# Designing a nanobody against a DUF3016 domain protein

The target is a DUF3016 domain-containing protein from Colwelliaceae.

Target sequence: MMKKFIGCLLGFAALMTQVSALQAAEVEVKWTNPDKYTDIDAGEEHRKHFKARVFKSFEEHFVKMAALLPAQHKLVLDITDVDLAGDVNFGGTRRIRIVKELFFPRLEFNYQLLNADNSVVKSAEVALKDMSFLMHSGLKYRSKSFGYEKEMFDKWFYNTFANELVK

Starting nanobody, numbered sequentially along the chain: EVQLVESGGGLVQAGGSLRLSCAASGSTDRRWQQRWYRQAPGKQRELVASITLFGSTSYVDSVKGRFTISRDNAENTLYLQMNSLKPEDTAVYYCWDQPGVSVENSYWGQGTQVTVSS

Structure prediction before any mutation:
Amino acid sequence: MMKKFIGCLLGFAALMTQVSALQAAEVEVKWTNPDKYTDIDAGEEHRKHFKARVFKSFEEHFVKMAALLPAQHKLVLDITDVDLAGDVNFGGTRRIRIVKELFFPRLEFNYQLLNADNSVVKSAEVALKDMSFLMHSGLKYRSKSFGYEKEMFDKWFYNTFANELVK
Amino acid sequence: EVQLVESGGGLVQAGGSLRLSCAASGSTDRRWQQRWYRQAPGKQRELVASITLFGSTSYVDSVKGRFTISRDNAENTLYLQMNSLKPEDTAVYYCWDQPGVSVENSYWGQGTQVTVSS
């Protein structure tokens, strides 16, 4: 449909203007000393490729969550430890991540939520763990990569920023 | 503990330029924010420019396009490049550093005088 393509170009320009006015809060993520993280073990995957995939997946999720904050805000995250749900030390001849109740996820990070002028709205050092992750996992996280970790982060996010969320 | 020493102030004609430096000492491997403030005679200290851990910058409207905040993490030094200076930019300029995530862990320099003559 050639007419829809032309309308898309005009709509794109208008959407860029509207998206700028409705643009989500900016997020900045630092991965500090990732070689010291408790568990981001690749199993059979190449270590550097797996680590990159984990960081990209979490960064994409943080961007999605920041869309719930006012557009002129900035969320600055400094990730200081990652302990993925499960453990890779089981599986005989193949290194497979085994997910059992004992191997609960953890995430440690520091954050600042900033106004547009970099003044601080909220900040803290955060240590998350979900020892009940297998009992309370939501349906929307089951099929997501690193869903247990993302669900744990989101619970903290909603509790922490309840008063800052965009309606 | 962090100690901050500003330098590069002085007397300059309107339209001129100055580059302020702020050398930091002590353990500062994380700089959640760094800022320049200024205080003109008889006025309250005001924020001029800031830079975050990730390098995002912000400026007060009166200096946008004329001043640039930057840093050199290898030298532990914060900079303020001030171009197109105006007499109203005359003030004592202070650097400010937040090495921890909490604002209670912030430090001030002693200040450097900038005087812009007509």
């Amino acid at each position: 449909m050639m007419k829809k393509f032309i309308g898309c170009l005009l709509g794109f320009a208008a959407l860029m203007t509207q998206v700028s006015a409705l643009q989500a809060a900016e997020v900045e993520v630092k991965w500090t000393n990732p070689d010291k993280y408790t568990d981001i073990d690749a199993g059979e995957e190449h270590r550097k490729h797996f680590k990159a995939r984990v960081f990209k997946s979490f960064e994409e999720h943080f961007v999605k969550m920041a869309a719930l904050l006012p557009a002129q805000h900035k969320l600055v995250l400094d990730i200081t430890d990652v302990d993925l749900a499960g453990d890779v030390n089981f599986g005989g001849t193949r290194r497979i991540r085994i997910v059992k109740e004992l191997f609960f996820p953890r995430l440690e990070f520091n954050y600042q939520l900033l106004n547009a002028d970099n003044s601080v709205v909220k900040s803290a050092e955060v240590a998350l763990k979900d020892m009940s992750f297998l009992m309370h996992s939501g349906l929307k996280y089951r099929s997501k990569s690193f869903g247990y970790e993302k669900e744990m982060f989101d619970k903290w996010f909603y509790n922490t920023f309840a008063n800052e969320l965009v309606k | 503990e962090v100690q901050l020493v500003e330098s590069g102030g002085g007397l300059v004609q309107a339209g001129g330029s100055l580059r302020l430096s702020c050398a930091a000492s002590g353990s500062t491997d994380r700089r959640w924010q760094q800022r320049w403030y200024r205080q003109a005679p008889g006025k309250q200290r005001e924020l001029v420019a800031s830079i975050t851990l990730f390098g995002s910058t912000s400026y007060v409207d009166s200096v946008k396009g004329r001043f640039t905040i930057s840093r050199d993490n290898a030298e532990n030094t914060l900079y303020l490049q001030m171009n197109s200076l105006k007499p109203e930019d005359t003030a004592v300029y202070y650097c400010w550093d937040q090495p921890g995530v909490s604002v209670e862990n912030s430090y001030w320099g002693q200040g450097t005088q900038v005087t812009v003559s007509s």

All structures and outcomes here are computed, not measured in experiments.

1. In the starting design, our first template, CDR2 residue S50 hydrogen-bonds to target N118. Does S50K make the nanobody a weaker binder? Prediction: yes, much weaker. The candidate finds no reliable binding position. Lysine is probably too long for a spot where a short hydroxyl side chain already reaches the target.

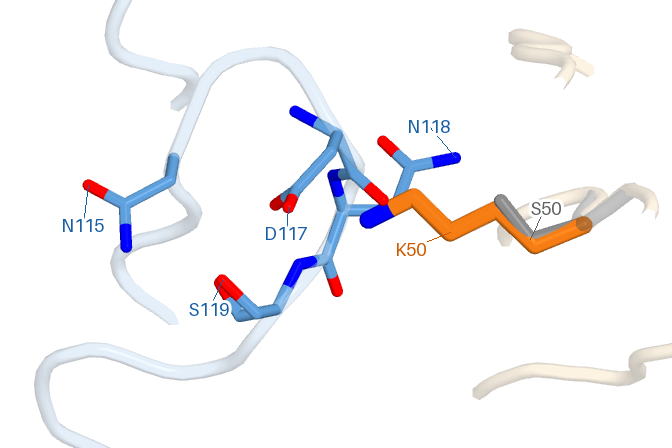
S50K overlaid on the template's pose near target N115, D117, N118 and S119, with the old side chain gray, the new one orange and target residues blue. Dashes in these pictures mark polar contacts in a single prediction; a bond that most other predictions lack is treated as absent in the text.

2. R30 in CDR1 hydrogen-bonds to target T32 and forms a salt bridge with D78, while L53 in CDR2 touches target V76. With R30M and L53F, is binding tightened or loosened? Prediction: tightened, by the look of it, and this becomes the template.

M30 lies against target K30 and D78, and F53 also meets K30. Nonpolar packing along the lysine's stem may outweigh losing the salt bridge and the hydrogen bonds from binder R35 and T52 to the target. Neither substitution can be credited alone.

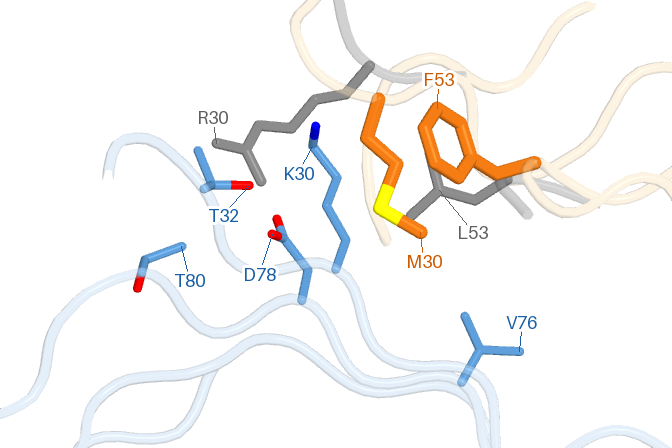
R30M and L53F with target K30, T32, V76, D78 and T80.

3. V101 in CDR3 rests on target N110 and Y111, and its backbone hydrogen-bonds to Q112. Relative to the template, is V101I a tighter or a looser binder? Prediction: far looser.

Isoleucine keeps the hydrogen bond and touches target N110, Q112, S123, A124 and E125, but leaves Y111. The extra carbon may spoil a close fit, though the contacts don't explain so large a drop.

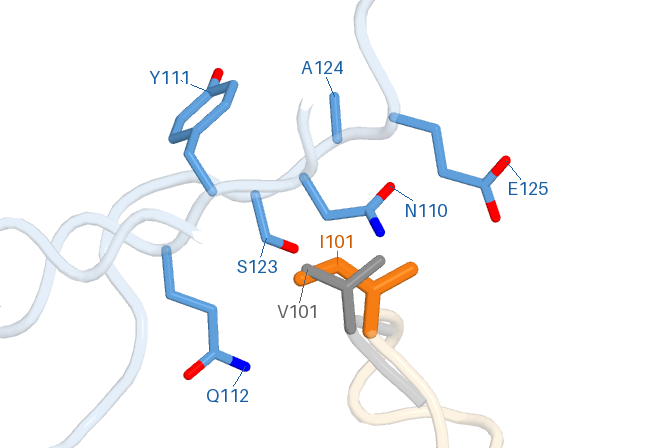
V101I with target N110, Y111, Q112 and S123 to E125.

4. In CDR1, D29 touches target T32 and R35 only grazes target N118. Do D29R and R35T make the nanobody bind better? Prediction: no, it binds much worse, with no dependable placement on the target. One substitution reverses a charge and the other removes one, and this candidate cannot separate their effects.

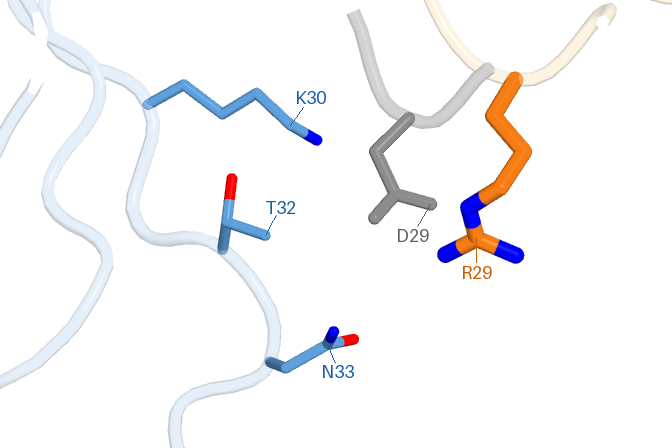
D29R overlaid on the template's pose near target K30, T32 and N33.

5. Binder S50 hydrogen-bonds to target N118, and F54 in CDR2 covers target E28, V29, K30 and V76. Does combining S50K with F54W weaken binding? Prediction: yes, greatly. No convincing complex emerges. S50K does this by itself, so we learn little about tryptophan except that it offers no rescue.

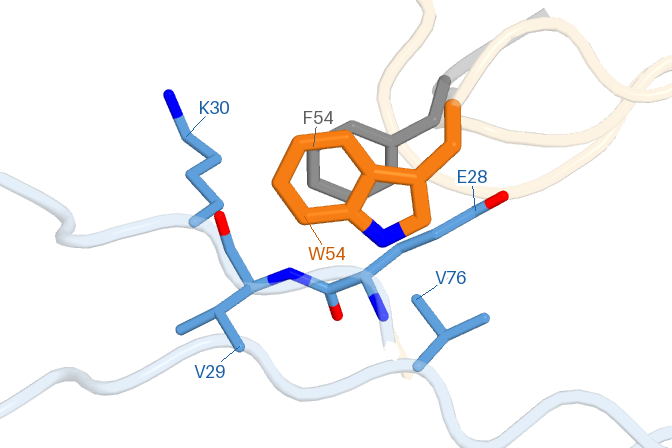
F54W overlaid on the template's pose near target E28, V29, K30 and V76.

6. Binder D29 contacts target T32, while W32 in CDR1 spreads across target V76, D78, N110, Y111 and Q112. With D29T and W32L, is binding tightened or loosened? Prediction: sharply loosened, leaving the binding position uncertain. Leucine cannot cover a strand surface as broadly as tryptophan's flat rings do, which makes W32L the likelier cause, although D29T may contribute.

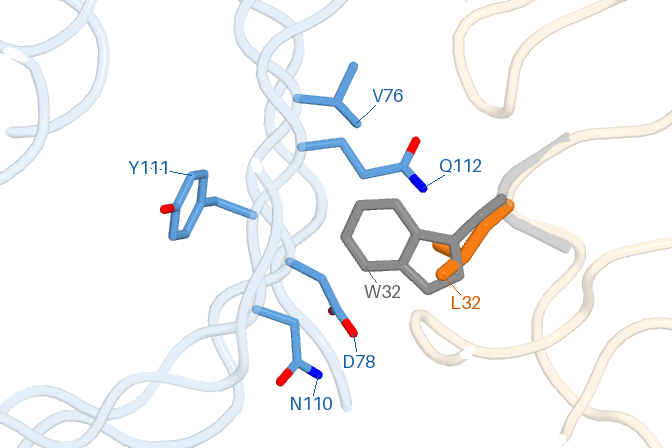
W32L overlaid on the template's pose near target V76, D78 and N110 to Q112.

7. Q33 in CDR1 lies against target N118 and hydrogen-bonds to its backbone, while neighboring Q34 has no consistent target contact. Is a candidate with Q33F and Q34M tighter or looser than the template? Prediction: much looser, with no well-defined complex. Phenylalanine's ring cannot replace the glutamine's hydrogen bond, a plausible cause, but Q34M could also disturb the nanobody itself.

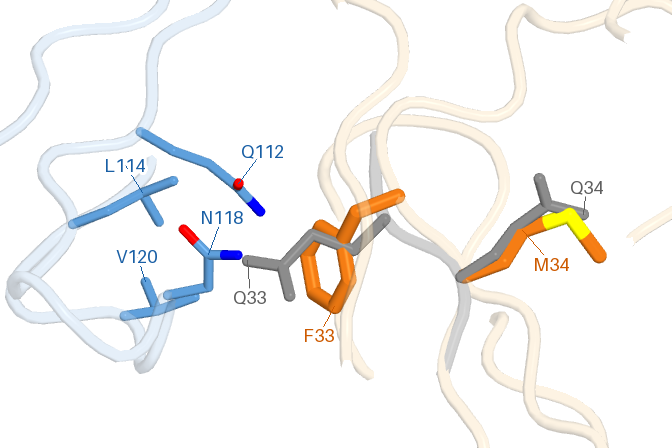
Q33F and Q34M overlaid on the template's pose near target Q112, L114, N118 and V120.

8. The template's F53 leans on target K30. Does F53Y improve binding? Prediction: yes, binding goes up, and the substitution is carried forward.

Y53 leans on the same lysine, so the contacts don't reveal the source of the gain. Tyrosine keeps the ring and adds a hydroxyl, which may suit a position beside a charged side chain.

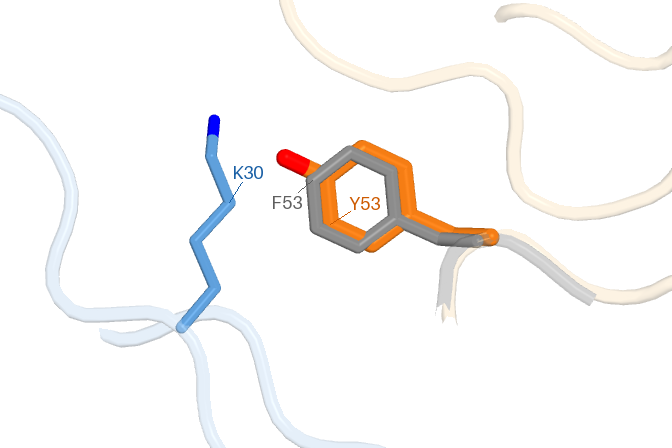
F53Y with target K30.

9. Binder F54 still covers target E28, V29, K30 and V76. Does F54L make for a weaker binder? Prediction: yes, far weaker. The nanobody no longer settles into a clear position. Branched leucine may fit this patch poorly, taking up room without reproducing the ring's flat contact.

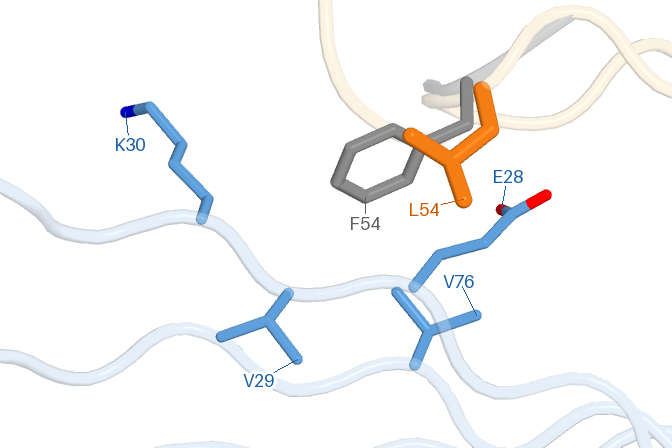
F54L overlaid on the template's pose near target E28, V29, K30 and V76.

10. Binder R35 just brushes target N118, S119 and V120. With R35T alone, is binding tightened or loosened? Prediction: greatly loosened, with no trustworthy binding position.

This substitution could account for candidate 4's result without D29R. Such light contacts don't explain the loss, so the arginine may matter for its charge or for supporting nearby binder loops.

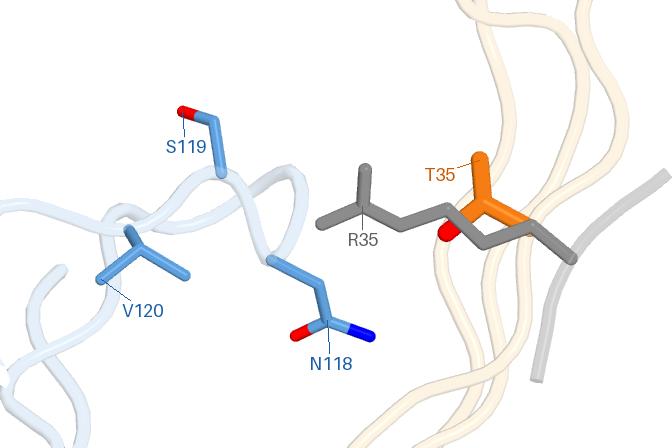
R35T with target N118, S119 and V120.

11. S58 in CDR2 touches target D117, and binder V101 sits on target N110 and Y111 with a backbone hydrogen bond to Q112. Relative to the template, do S58R and V101S give tighter or looser binding? Prediction: far looser, and the complex is poorly defined.

Arginine might seem a natural partner for an aspartate, but it could be too bulky here, while serine gives up valine's nonpolar surface. Either could be responsible.

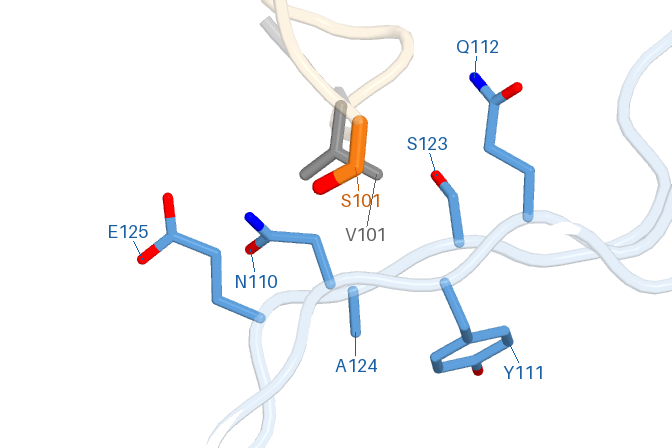
V101S with target N110, Y111, Q112 and S123 to E125.

12. I51 in CDR2 makes only a glancing contact with target N118. Does I51V make the nanobody bind better? Prediction: no, binding stays about the same, and the template keeps I51. Valine skims N118 just as lightly, suggesting that the missing carbon does little at the interface.

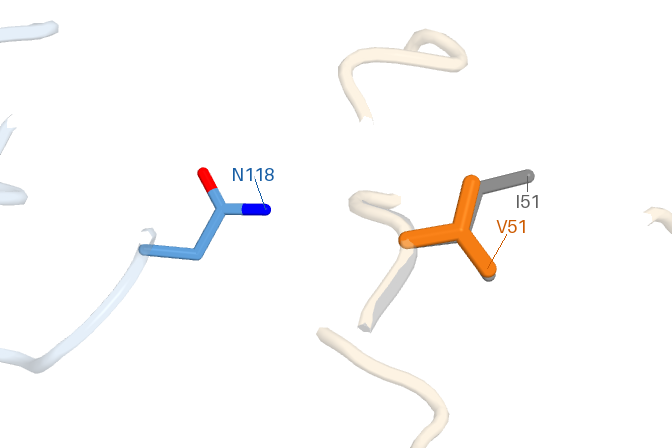
I51V with target N118.

13. Binder F54 lies over target E28, V29, K30 and V76. Does removing its side chain with F54G weaken binding? Prediction: not weaker but stronger, and this candidate becomes the template.

The G54 backbone hydrogen-bonds to target E28. Binder T52 regains its own hydrogen bond to E28 and now touches target L114, although binder S56 loses a hydrogen bond to target K74. Glycine probably lets CDR2 bend and approach more closely. That would fit the leucine result, since leucine offers neither the ring's surface nor glycine's freedom.

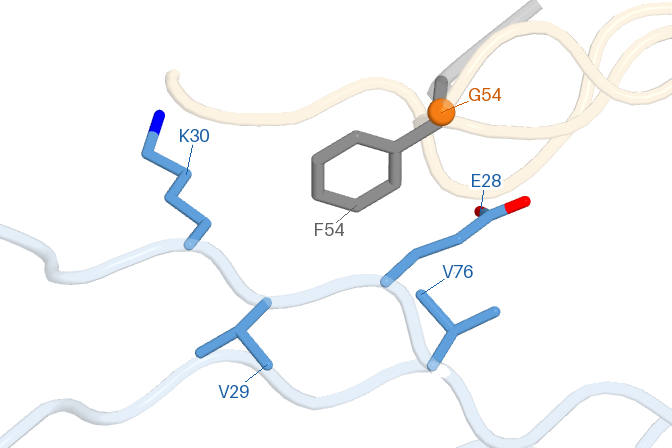
F54G with target E28, V29, K30 and V76.

14. S102 in CDR3 has no lasting contact with the target. With S102K, is binding tightened or loosened? Prediction: seemingly neither, so S102 stays. The lysine reaches target E125, but opposite charges meeting at the edge of an interface may gain little when water already surrounds both.

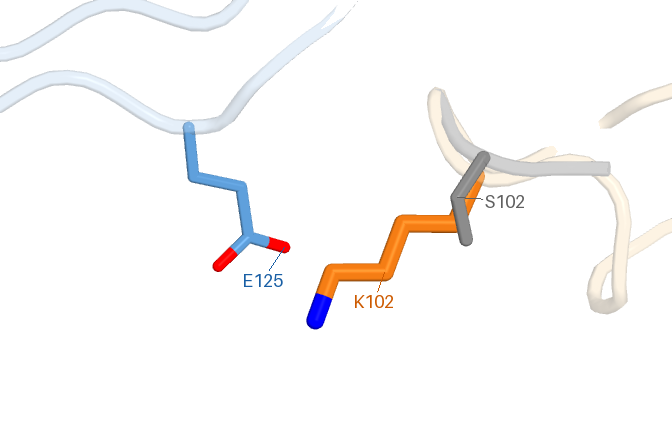
S102K with target E125.

15. S56 in CDR2 rests against target K74, and its backbone hydrogen-bonds to target N118. Is S56G tighter or looser than the template? Prediction: much looser, so S56 is retained.

The backbone bond survives, but the K74 contact disappears and binder T52 leaves target L114. A second glycine so close to G54 may make the loop too flexible.

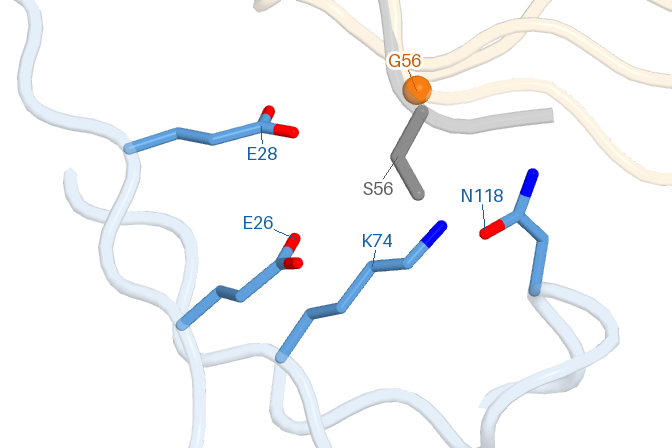
S56G with target E26, E28, K74 and N118.

The best design is candidate 13, which carries R30M, L53Y and F54G relative to the start. It is predicted to bind far better than the starting nanobody, with a confidently modelled interface.

Final sequence: EVQLVESGGGLVQAGGSLRLSCAASGSTDMRWQQRWYRQAPGKQRELVASITYGGSTSYVDSVKGRFTISRDNAENTLYLQMNSLKPEDTAVYYCWDQPGVSVENSYWGQGTQVTVSS

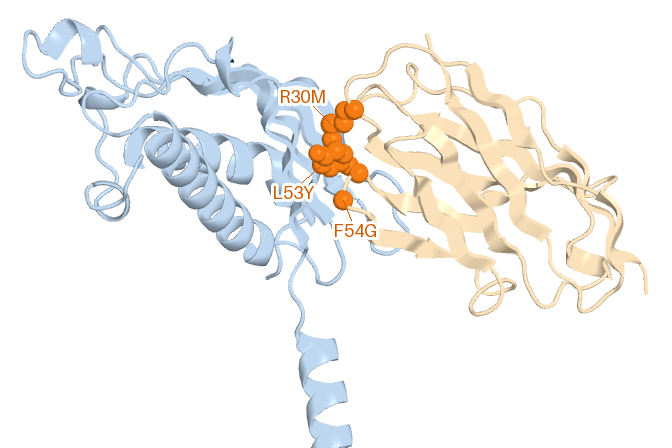
The final complex, with the target pale blue, the nanobody pale orange and side chains that differ from the start as orange spheres.

What does this target want from a binder? On its strands, the predictions favor broad, closely fitted packing. Binder W32 lays its rings across target V76, D78 and N110 to Q112, while compact V101 meets N110 and Y111 and joins binder Q98 in hydrogen-bonding to Q112. Around target K30, they favor methionine at binder position 30 together with an aromatic ring at 53, preferably tyrosine. Glycine is the preferred residue at 54, where its backbone and binder T52 both hydrogen-bond to target E28.

At the target's D117–N118 loop, the predictions favor keeping polar, mostly small side chains. Binder Q33, S50 and the backbone of S56 all hydrogen-bond to N118, with S58 beside D117. R35 is worth keeping too, despite its slight contact.

The substitutions to avoid, each predicted to be very costly on its own, are S50K, R35T, F54L, S56G and V101I. Changes at binder positions 29, 32, 33, 34 and 58 fare poorly in pairs, so their individual costs remain uncertain, while I51V and S102K appear tolerated but offer no clear gain.